# Designing a minibinder for an HI0074 family protein

The target is a bacterial nucleotidyltransferase substrate binding protein of the HI0074 family.

Target sequence: MELDFSSLQSAIAQLEKSLKFATSEMAQQDEELFDQLRNSVIQCFEFTYELSHKMLKRYLKETSASVDAAEFDSFADLIRTGNQHGLLRSDWSRWKVYRQARNDSSHTYDKSKAEAVYRLAPDFLEEAAYLFQQLSSKC

Starting binder: SISQDAIDLFIFLIQFGGMGKDVRANEEKYKDHYKRLIAGDEAYLKRMLKAMTEEMRLAVLSELKAMPDEDSKNAYGTLLRLYRQ

Here is the predicted structure of the unmutated complex.
Amino acid sequence: MELDFSSLQSAIAQLEKSLKFATSEMAQQDEELFDQLRNSVIQCFEFTYELSHKMLKRYLKETSASVDAAEFDSFADLIRTGNQHGLLRSDWSRWKVYRQARNDSSHTYDKSKAEAVYRLAPDFLEEAAYLFQQLSSKC
Amino acid sequence: SISQDAIDLFIFLIQFGGMGKDVRANEEKYKDHYKRLIAGDEAYLKRMLKAMTEEMRLAVLSELKAMPDEDSKNAYGTLLRLYRQ
Repeated sequence: MELDFSSLQSAIAQLEKSLKFATSEMAQQDEELFDQLRNSVIQCFEFTYELSHKMLKRYLKETSASVDAAEFDSFADLIRTGNQHGLLRSDWSRWKVYRQARNDSSHTYDKSKAEAVYRLAPDFLEEAAYLFQQLSSKC
Repeated sequence: SISQDAIDLFIFLIQFGGMGKDVRANEEKYKDHYKRLIAGDEAYLKRMLKAMTEEMRLAVLSELKAMPDEDSKNAYGTLLRLYRQ
């Protein structure tokens, strides 16, 4: 298989690491450190989301005989096809939540949005890890 | 409490440490931290270590140790020596 998913693997590792530090005792004891670690988690989520979307789309294009680029312009069609191929852990309704979180991740100055994205990051870590595992096993 | 500069260096290393050298070098917020780290600026590094908690110090050492590029290996050696003082 000519596809390389190492950038997604690295992003997943960084998201996992940032979550580990953000939930640590040192973060609990220093509000400024926690705020910066939360922002780091949100940024790692953003990067991991973008690479997940990119690698999913790239895999489906490279391995599908009938792929028209327009078939994956719809986010709903991309996720539905990913699920049909067994690549995704969650359904469309959950992926809509992740997409909204990705949109909100650019607004970390809004504390309510930052907290909401941060709370979703552990679930997305599991989603991205599942995707990477599936992509790696099929290549 | 922990100085903002020490927090910034710590966040830089844990967030971007596993990424490519070009990504690390081009992060605008952390350019000065990366530059001083790679240059082996001992006064800067000593100041950062002094401001950090022991958990932070061990974490940044671990992050640098894991980086494969030569600049990061040199920075690790310098930081480890200063930590042991």

Every structure and outcome here is a computational prediction, and none comes from an assay.

## 1. Ile14Asp + Met19Phe

Does Ile14Asp + Met19Phe enhance binding to the target?

Prediction: No, binding is greatly diminished.

In the starting binder, our initial template, Ile14 rests against target Phe21 and hydrogen-bonds through its backbone to target Gln14. Binder Met19 touches target Gln14 and Phe47. The new design cannot be placed reliably. A charge beside an aromatic ring may be costly, though either substitution could be responsible.

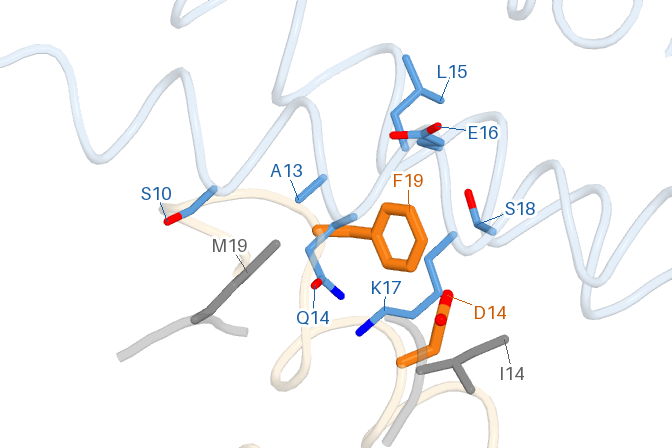
Ile14Asp + Met19Phe overlaid on the template's pose near target Gln14, Lys17 and Ser18, with old side chains gray, new ones orange and target residues blue. Here and below, any dashes link polar atoms that lie close in one sampled model; the description keeps to bonds found in a majority of the models.

## 2. Phe10Ile + Gln15Tyr

What does Phe10Ile + Gln15Tyr do to the interaction?

Prediction: It loosens it.

Both sit in the binder's first helix. Phe10 spans the target's hydrophobic Phe21, Met26, Leu33 and Leu37, while Gln15 hydrogen-bonds to target Gln14, Ser40 and Gln43. The new pose is uncertain, but isoleucine may underfill its patch, or tyrosine may crowd its own.

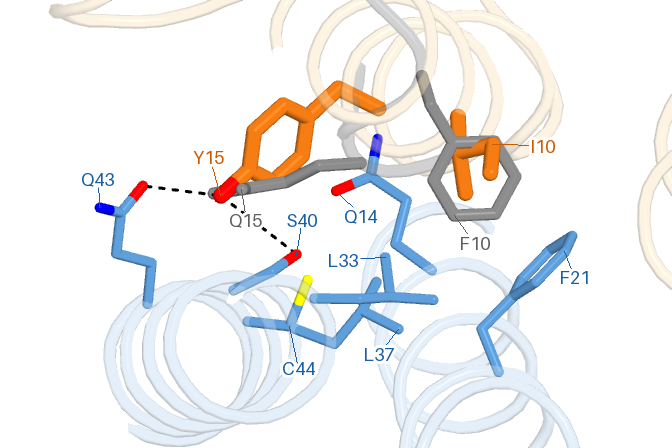
Phe10Ile + Gln15Tyr with target Phe21, Leu33, Leu37, Ser40 and Gln43.

## 3. Gln15Thr + Gly20Pro

Should Gln15Thr + Gly20Pro keep, gain or lose binding?

Prediction: It is likely to gain binding.

Thr15 gives up glutamine's hydrogen bonds to target Gln14 and Gln43, keeps the one to Ser40, and nestles against Gln43 and Cys44. Binder Phe16 now reaches target Gln43 and Phe47. Position 20 makes no lasting contact before or after, though proline may stiffen its loop. The credit cannot be divided, and both substitutions enter the template.

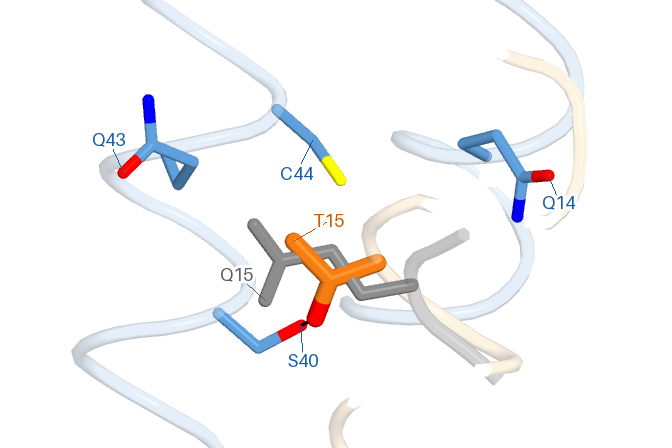
Gln15Thr with target Gln14, Ser40, Gln43 and Cys44.

## 4. Thr53Val

Is complex formation favoured or disfavoured by Thr53Val?

Prediction: Favoured.

This binder loop position only grazes target Met26, with either side chain. Elsewhere, the backbone of binder Leu13 gains a hydrogen bond to target Gln14. The local contacts don't explain the improvement, so the effect may be indirect. Val53 joins the template.

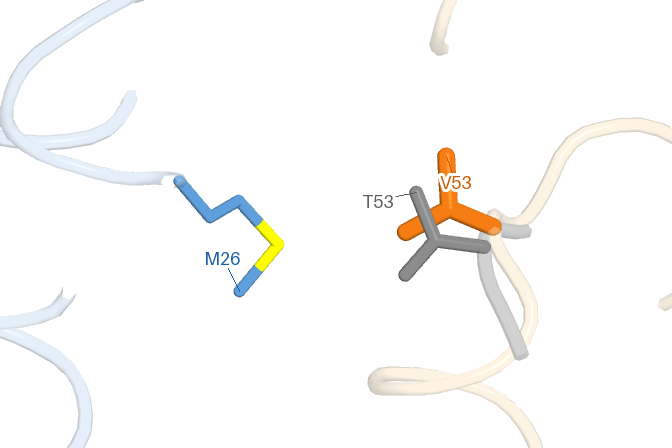
Thr53Val beside target Met26.

## 5. Val53Leu + Glu55Ser

What is the effect of Val53Leu + Glu55Ser on binding, in brief?

Prediction: Strongly negative.

In the template, Val53 skims target Met26 and Glu55, in the fifth helix, leans on target Phe21. No dependable pose emerges afterwards. Serine may be too short to cover the ring, or leucine may disturb the loop.

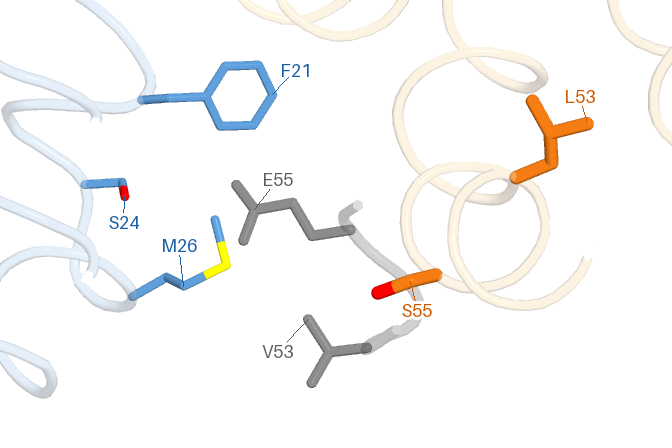
Val53Leu + Glu55Ser overlaid on the template's pose, near target Phe21, Ser24 and Met26.

## 6. Leu13Phe + Met19Trp

Is binding enhanced by Leu13Phe + Met19Trp?

Prediction: No, it is diminished.

Binder Met19 lies against target Ala11 and Phe47, and tryptophan extends that reach to Gln14 and Leu51. However, binder positions 13 and 14 lose their backbone hydrogen bonds to target Gln14. The added bulk may nudge the first helix out of place.

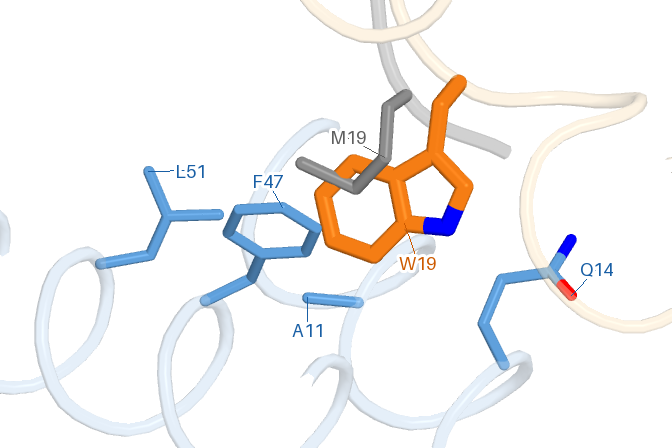
Met19Trp with target Ala11, Gln14, Phe47 and Leu51.

## 7. Gly17Asn + Gly18His

How does Gly17Asn + Gly18His change the interaction?

Prediction: It loosens it.

These glycines, where the binder's first helix ends, brush target Gln14. His18 settles against that residue, while Asn17 finds no partner. Binder Leu13 and Thr15 lose their hydrogen bonds to target Gln14 and Ser40, respectively. The turn may need glycine's small size or backbone freedom.

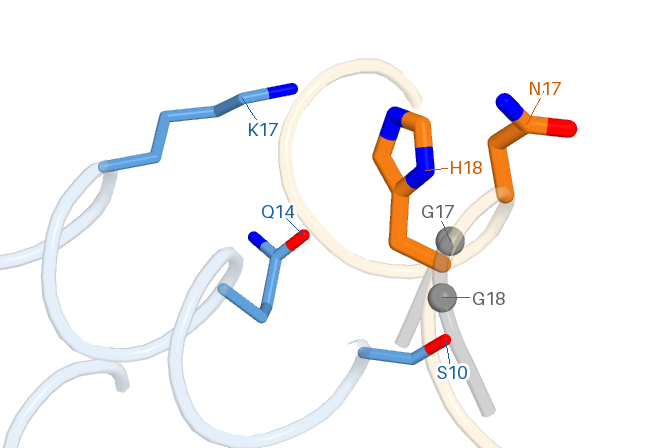
Gly17Asn + Gly18His near target Ser10, Gln14 and Lys17.

## 8. Ala59Lys + Glu63Asp

Is Ala59Lys + Glu63Asp expected to keep, gain or lose binding?

Prediction: It is likely to lose a great deal.

In the binder's fifth helix, Ala59 sits against target Phe21 and Glu63 forms a salt bridge with target Lys17. Neither replacement holds a contact, and the binder shifts position. Lysine may not fit alanine's space, and aspartate keeps the charge but may lack the reach.

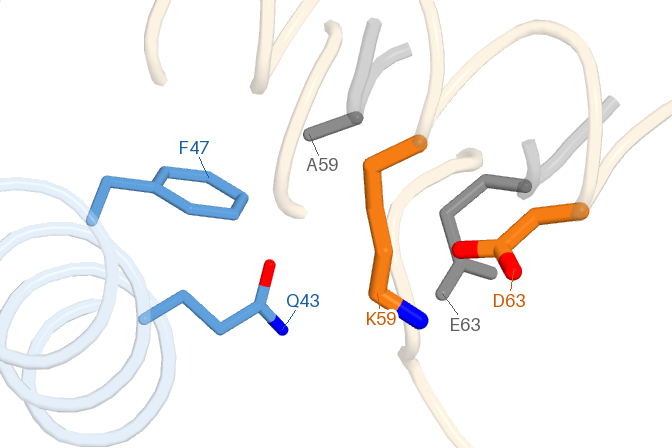
Ala59Lys + Glu63Asp, with the template overlaid on the new pose, near target Gln43 and Phe47.

## 9. Gln4Ala + Glu55Gln

Does Gln4Ala + Glu55Gln favour or disfavour the complex?

Prediction: It strongly disfavours it.

Ala4 cannot make binder Gln4's hydrogen bond to target Gln36, and position 55 trades target Phe21 for Met26. Binder Phe10 leaves Met26, and the backbone bonds from Leu13 and Ile14 to target Gln14 disappear. Such scattered losses suggest a subtle reseating, which either substitution might cause.

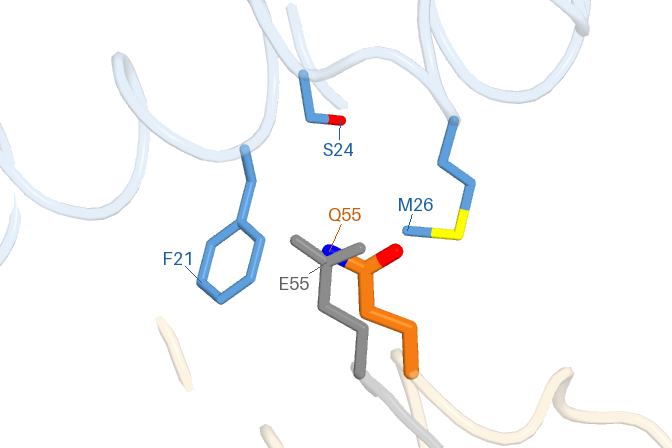
Glu55Gln with target Phe21, Ser24 and Met26.

## 10. Gln4Arg + Asp8His

How does Gln4Arg + Asp8His affect binding?

Prediction: Positively.

Arg4 drops the hydrogen bond to target Gln36 and lightly touches target Glu32. His8, like the aspartate before it, only skims Gln36. Elsewhere, binder Ile7 meets target Glu32, and binder Lys29 and Glu63 gain hydrogen bonds to target Gln36 and Gln14, respectively. A more positive helix may suit this acidic part of the target. Both substitutions enter the template.

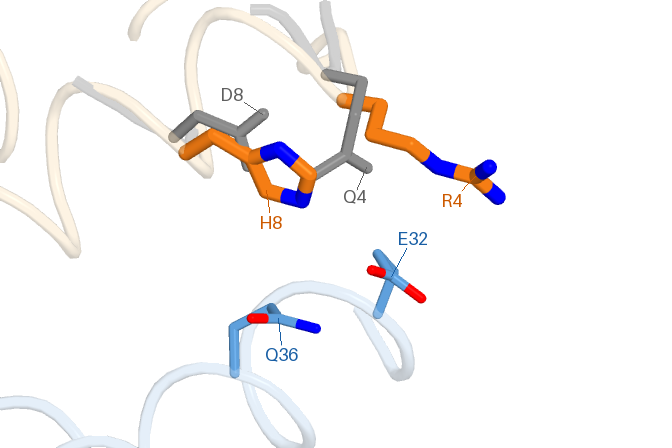
Gln4Arg + Asp8His with target Glu32 and Gln36.

## 11. Gly18Thr

Does Gly18Thr enhance binding?

Prediction: No, it diminishes binding.

Where glycine merely brushes target Ser10 and Gln14, threonine hydrogen-bonds to Gln14. Yet binder Leu13 loses its backbone bond to that residue, and Thr15 no longer nestles against target Ser40. As with His18, a side chain here seems to disrupt neighbouring contacts.

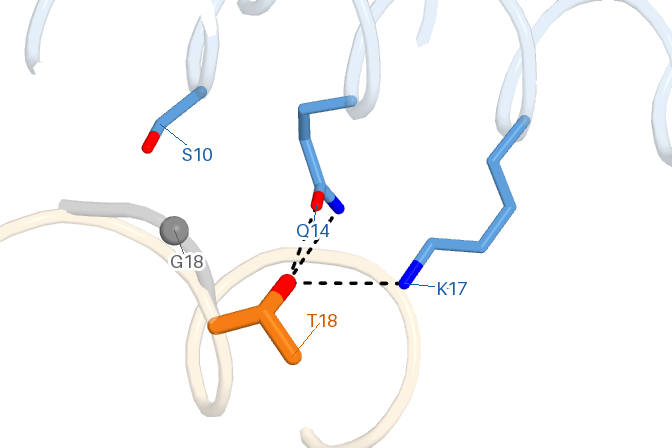
Gly18Thr near target Ser10, Gln14 and Lys17.

## 12. Ile7Pro + Tyr30His

What happens to the interaction with Ile7Pro + Tyr30His?

Prediction: It loosens.

Binder Ile7 lies across target Glu32, Leu33 and Gln36, and Tyr30 grazes Gln36. Neither replacement keeps its contacts. Binder Phe10 also loses target Leu33 and Leu37, which would fit proline distorting the first helix, although His30 may contribute.

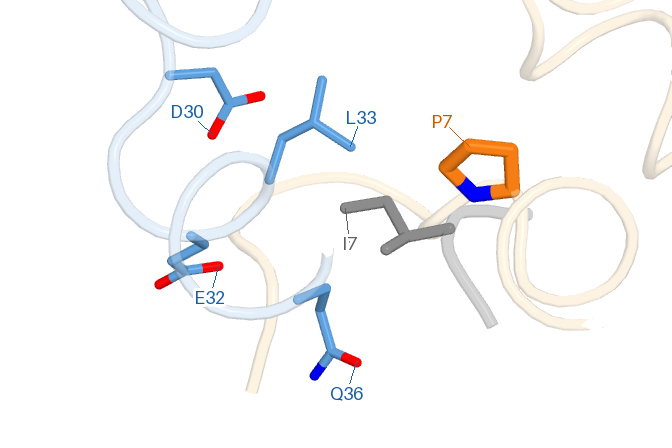
Ile7Pro with target Asp30, Glu32, Leu33 and Gln36.

## 13. Leu13Lys

Will Leu13Lys keep, gain or lose binding?

Prediction: A large loss is likely.

Binder Leu13 engages target Gln14 through its backbone, which lysine could also do, yet no trustworthy pose results. The contacts don't explain this. Leucine's hydrophobic side chain may support the binder's own fold.

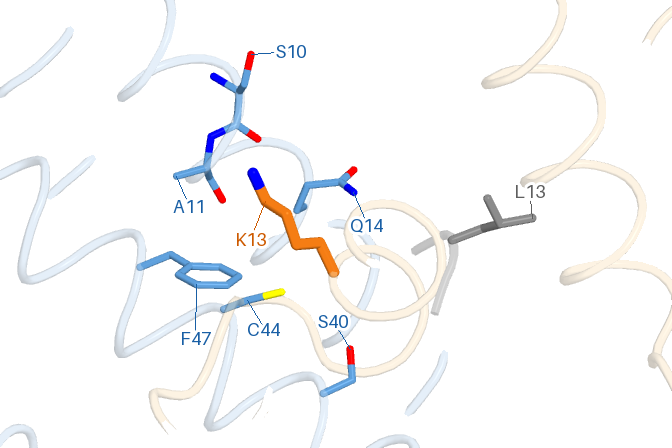
Leu13Lys overlaid on the template's pose, near target Ala11, Gln14 and Phe47.

## 14. Ile11Met + Gly17Ala

Is the complex favoured or disfavoured by Ile11Met + Gly17Ala?

Prediction: Strongly disfavoured.

Met11 keeps isoleucine's contacts with target Gln36 and Leu37 but misses Ser40, and Ala17 loses glycine's light touch on target Gln14. Binder Phe10 leaves target Leu37, and Leu13 loses its backbone bond. Flexible methionine may fit less snugly, or the helix end may require glycine.

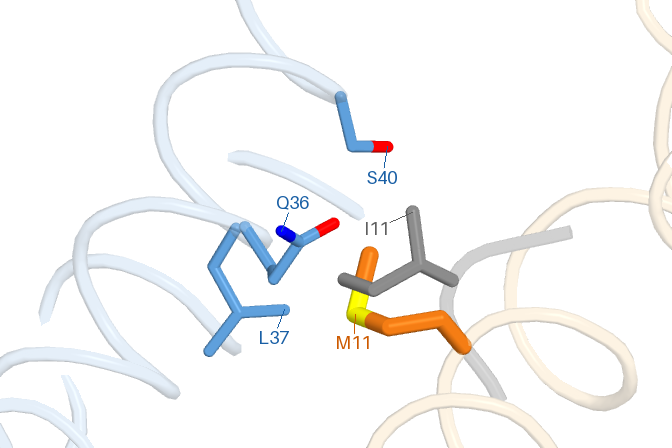
Ile11Met with target Gln36, Leu37 and Ser40.

## 15. His8Asp + Ile14Gly

In short, what is the effect of His8Asp + Ile14Gly?

Prediction: Strongly negative.

Asp8 loses histidine's faint contact with target Gln36. Gly14 only skims target Gln14, Lys17 and Phe21, without isoleucine's backbone bond or close fit against the ring. Glycine probably leaves a gap and weakens the helix, though the restored negative charge may also matter.

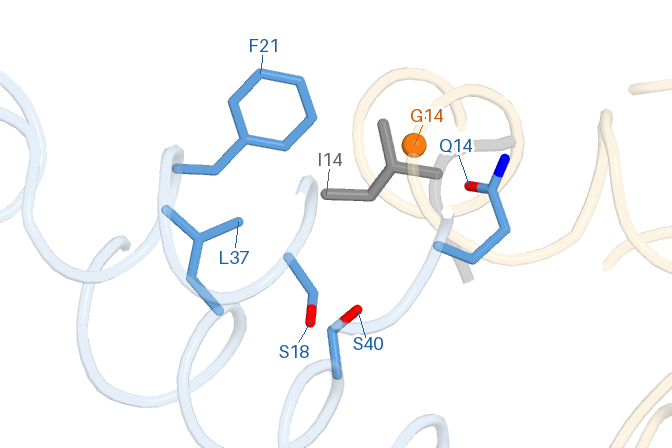
Ile14Gly with target Gln14, Ser18, Phe21 and Leu37.

## 16. Ile14Ala

Is binding enhanced by Ile14Ala?

Prediction: No, it is greatly diminished.

Alanine still touches target Phe21, but the backbone bonds from binder positions 13 and 14 to target Gln14 vanish, as does Thr15's bond to target Ser40. Since alanine suits helices well, the likelier problem is the missing hydrophobic bulk, which the Asp14 and Gly14 designs also lack.

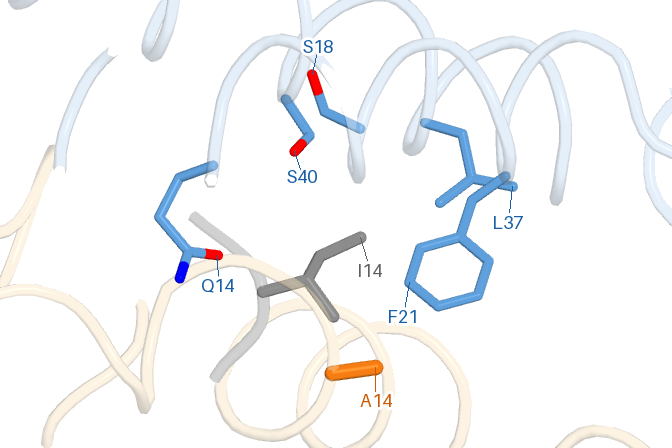
Ile14Ala with target Gln14, Ser18, Phe21 and Leu37.

## What this target wants

The best design is number 10, carrying Gln4Arg + Asp8His + Gln15Thr + Gly20Pro + Thr53Val. It has a confidently modelled interface and is predicted to bind far better than the starting binder.

Final binder: SISRDAIHLFIFLITFGGMPKDVRANEEKYKDHYKRLIAGDEAYLKRMLKAMVEEMRLAVLSELKAMPDEDSKNAYGTLLRLYRQ

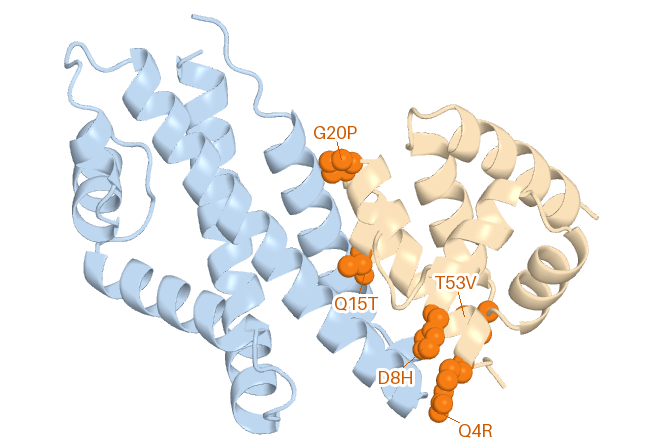
The final complex, with the target pale blue, the binder pale orange and the substituted side chains as orange spheres.

The predictions favour a hydrophobic face on the binder's first helix, with Ile7, Phe10, Ile11 and Ile14 covering target Phe21, Met26, Leu33 and Leu37. Binder Phe16 and Met19 extend this cover to target Phe47. Polar contacts complete the fit: the backbones of Leu13 and Ile14 bond to target Gln14, compact Thr15 to target Ser40, and Lys29 to target Gln36.

On the fifth helix, they favour Glu55 and a small Ala59 against target Phe21, and a long acidic Glu63 for target Lys17. These preferences rest on paired substitutions, so they are less certain.

The clearest things to avoid are shrinking binder Ile14, putting lysine at 13 and replacing Gly18. Designs with proline at 7, a side chain at 17 or an aromatic residue at 19 also fare worse. A new contact seems to be worth little if it unsettles the first helix.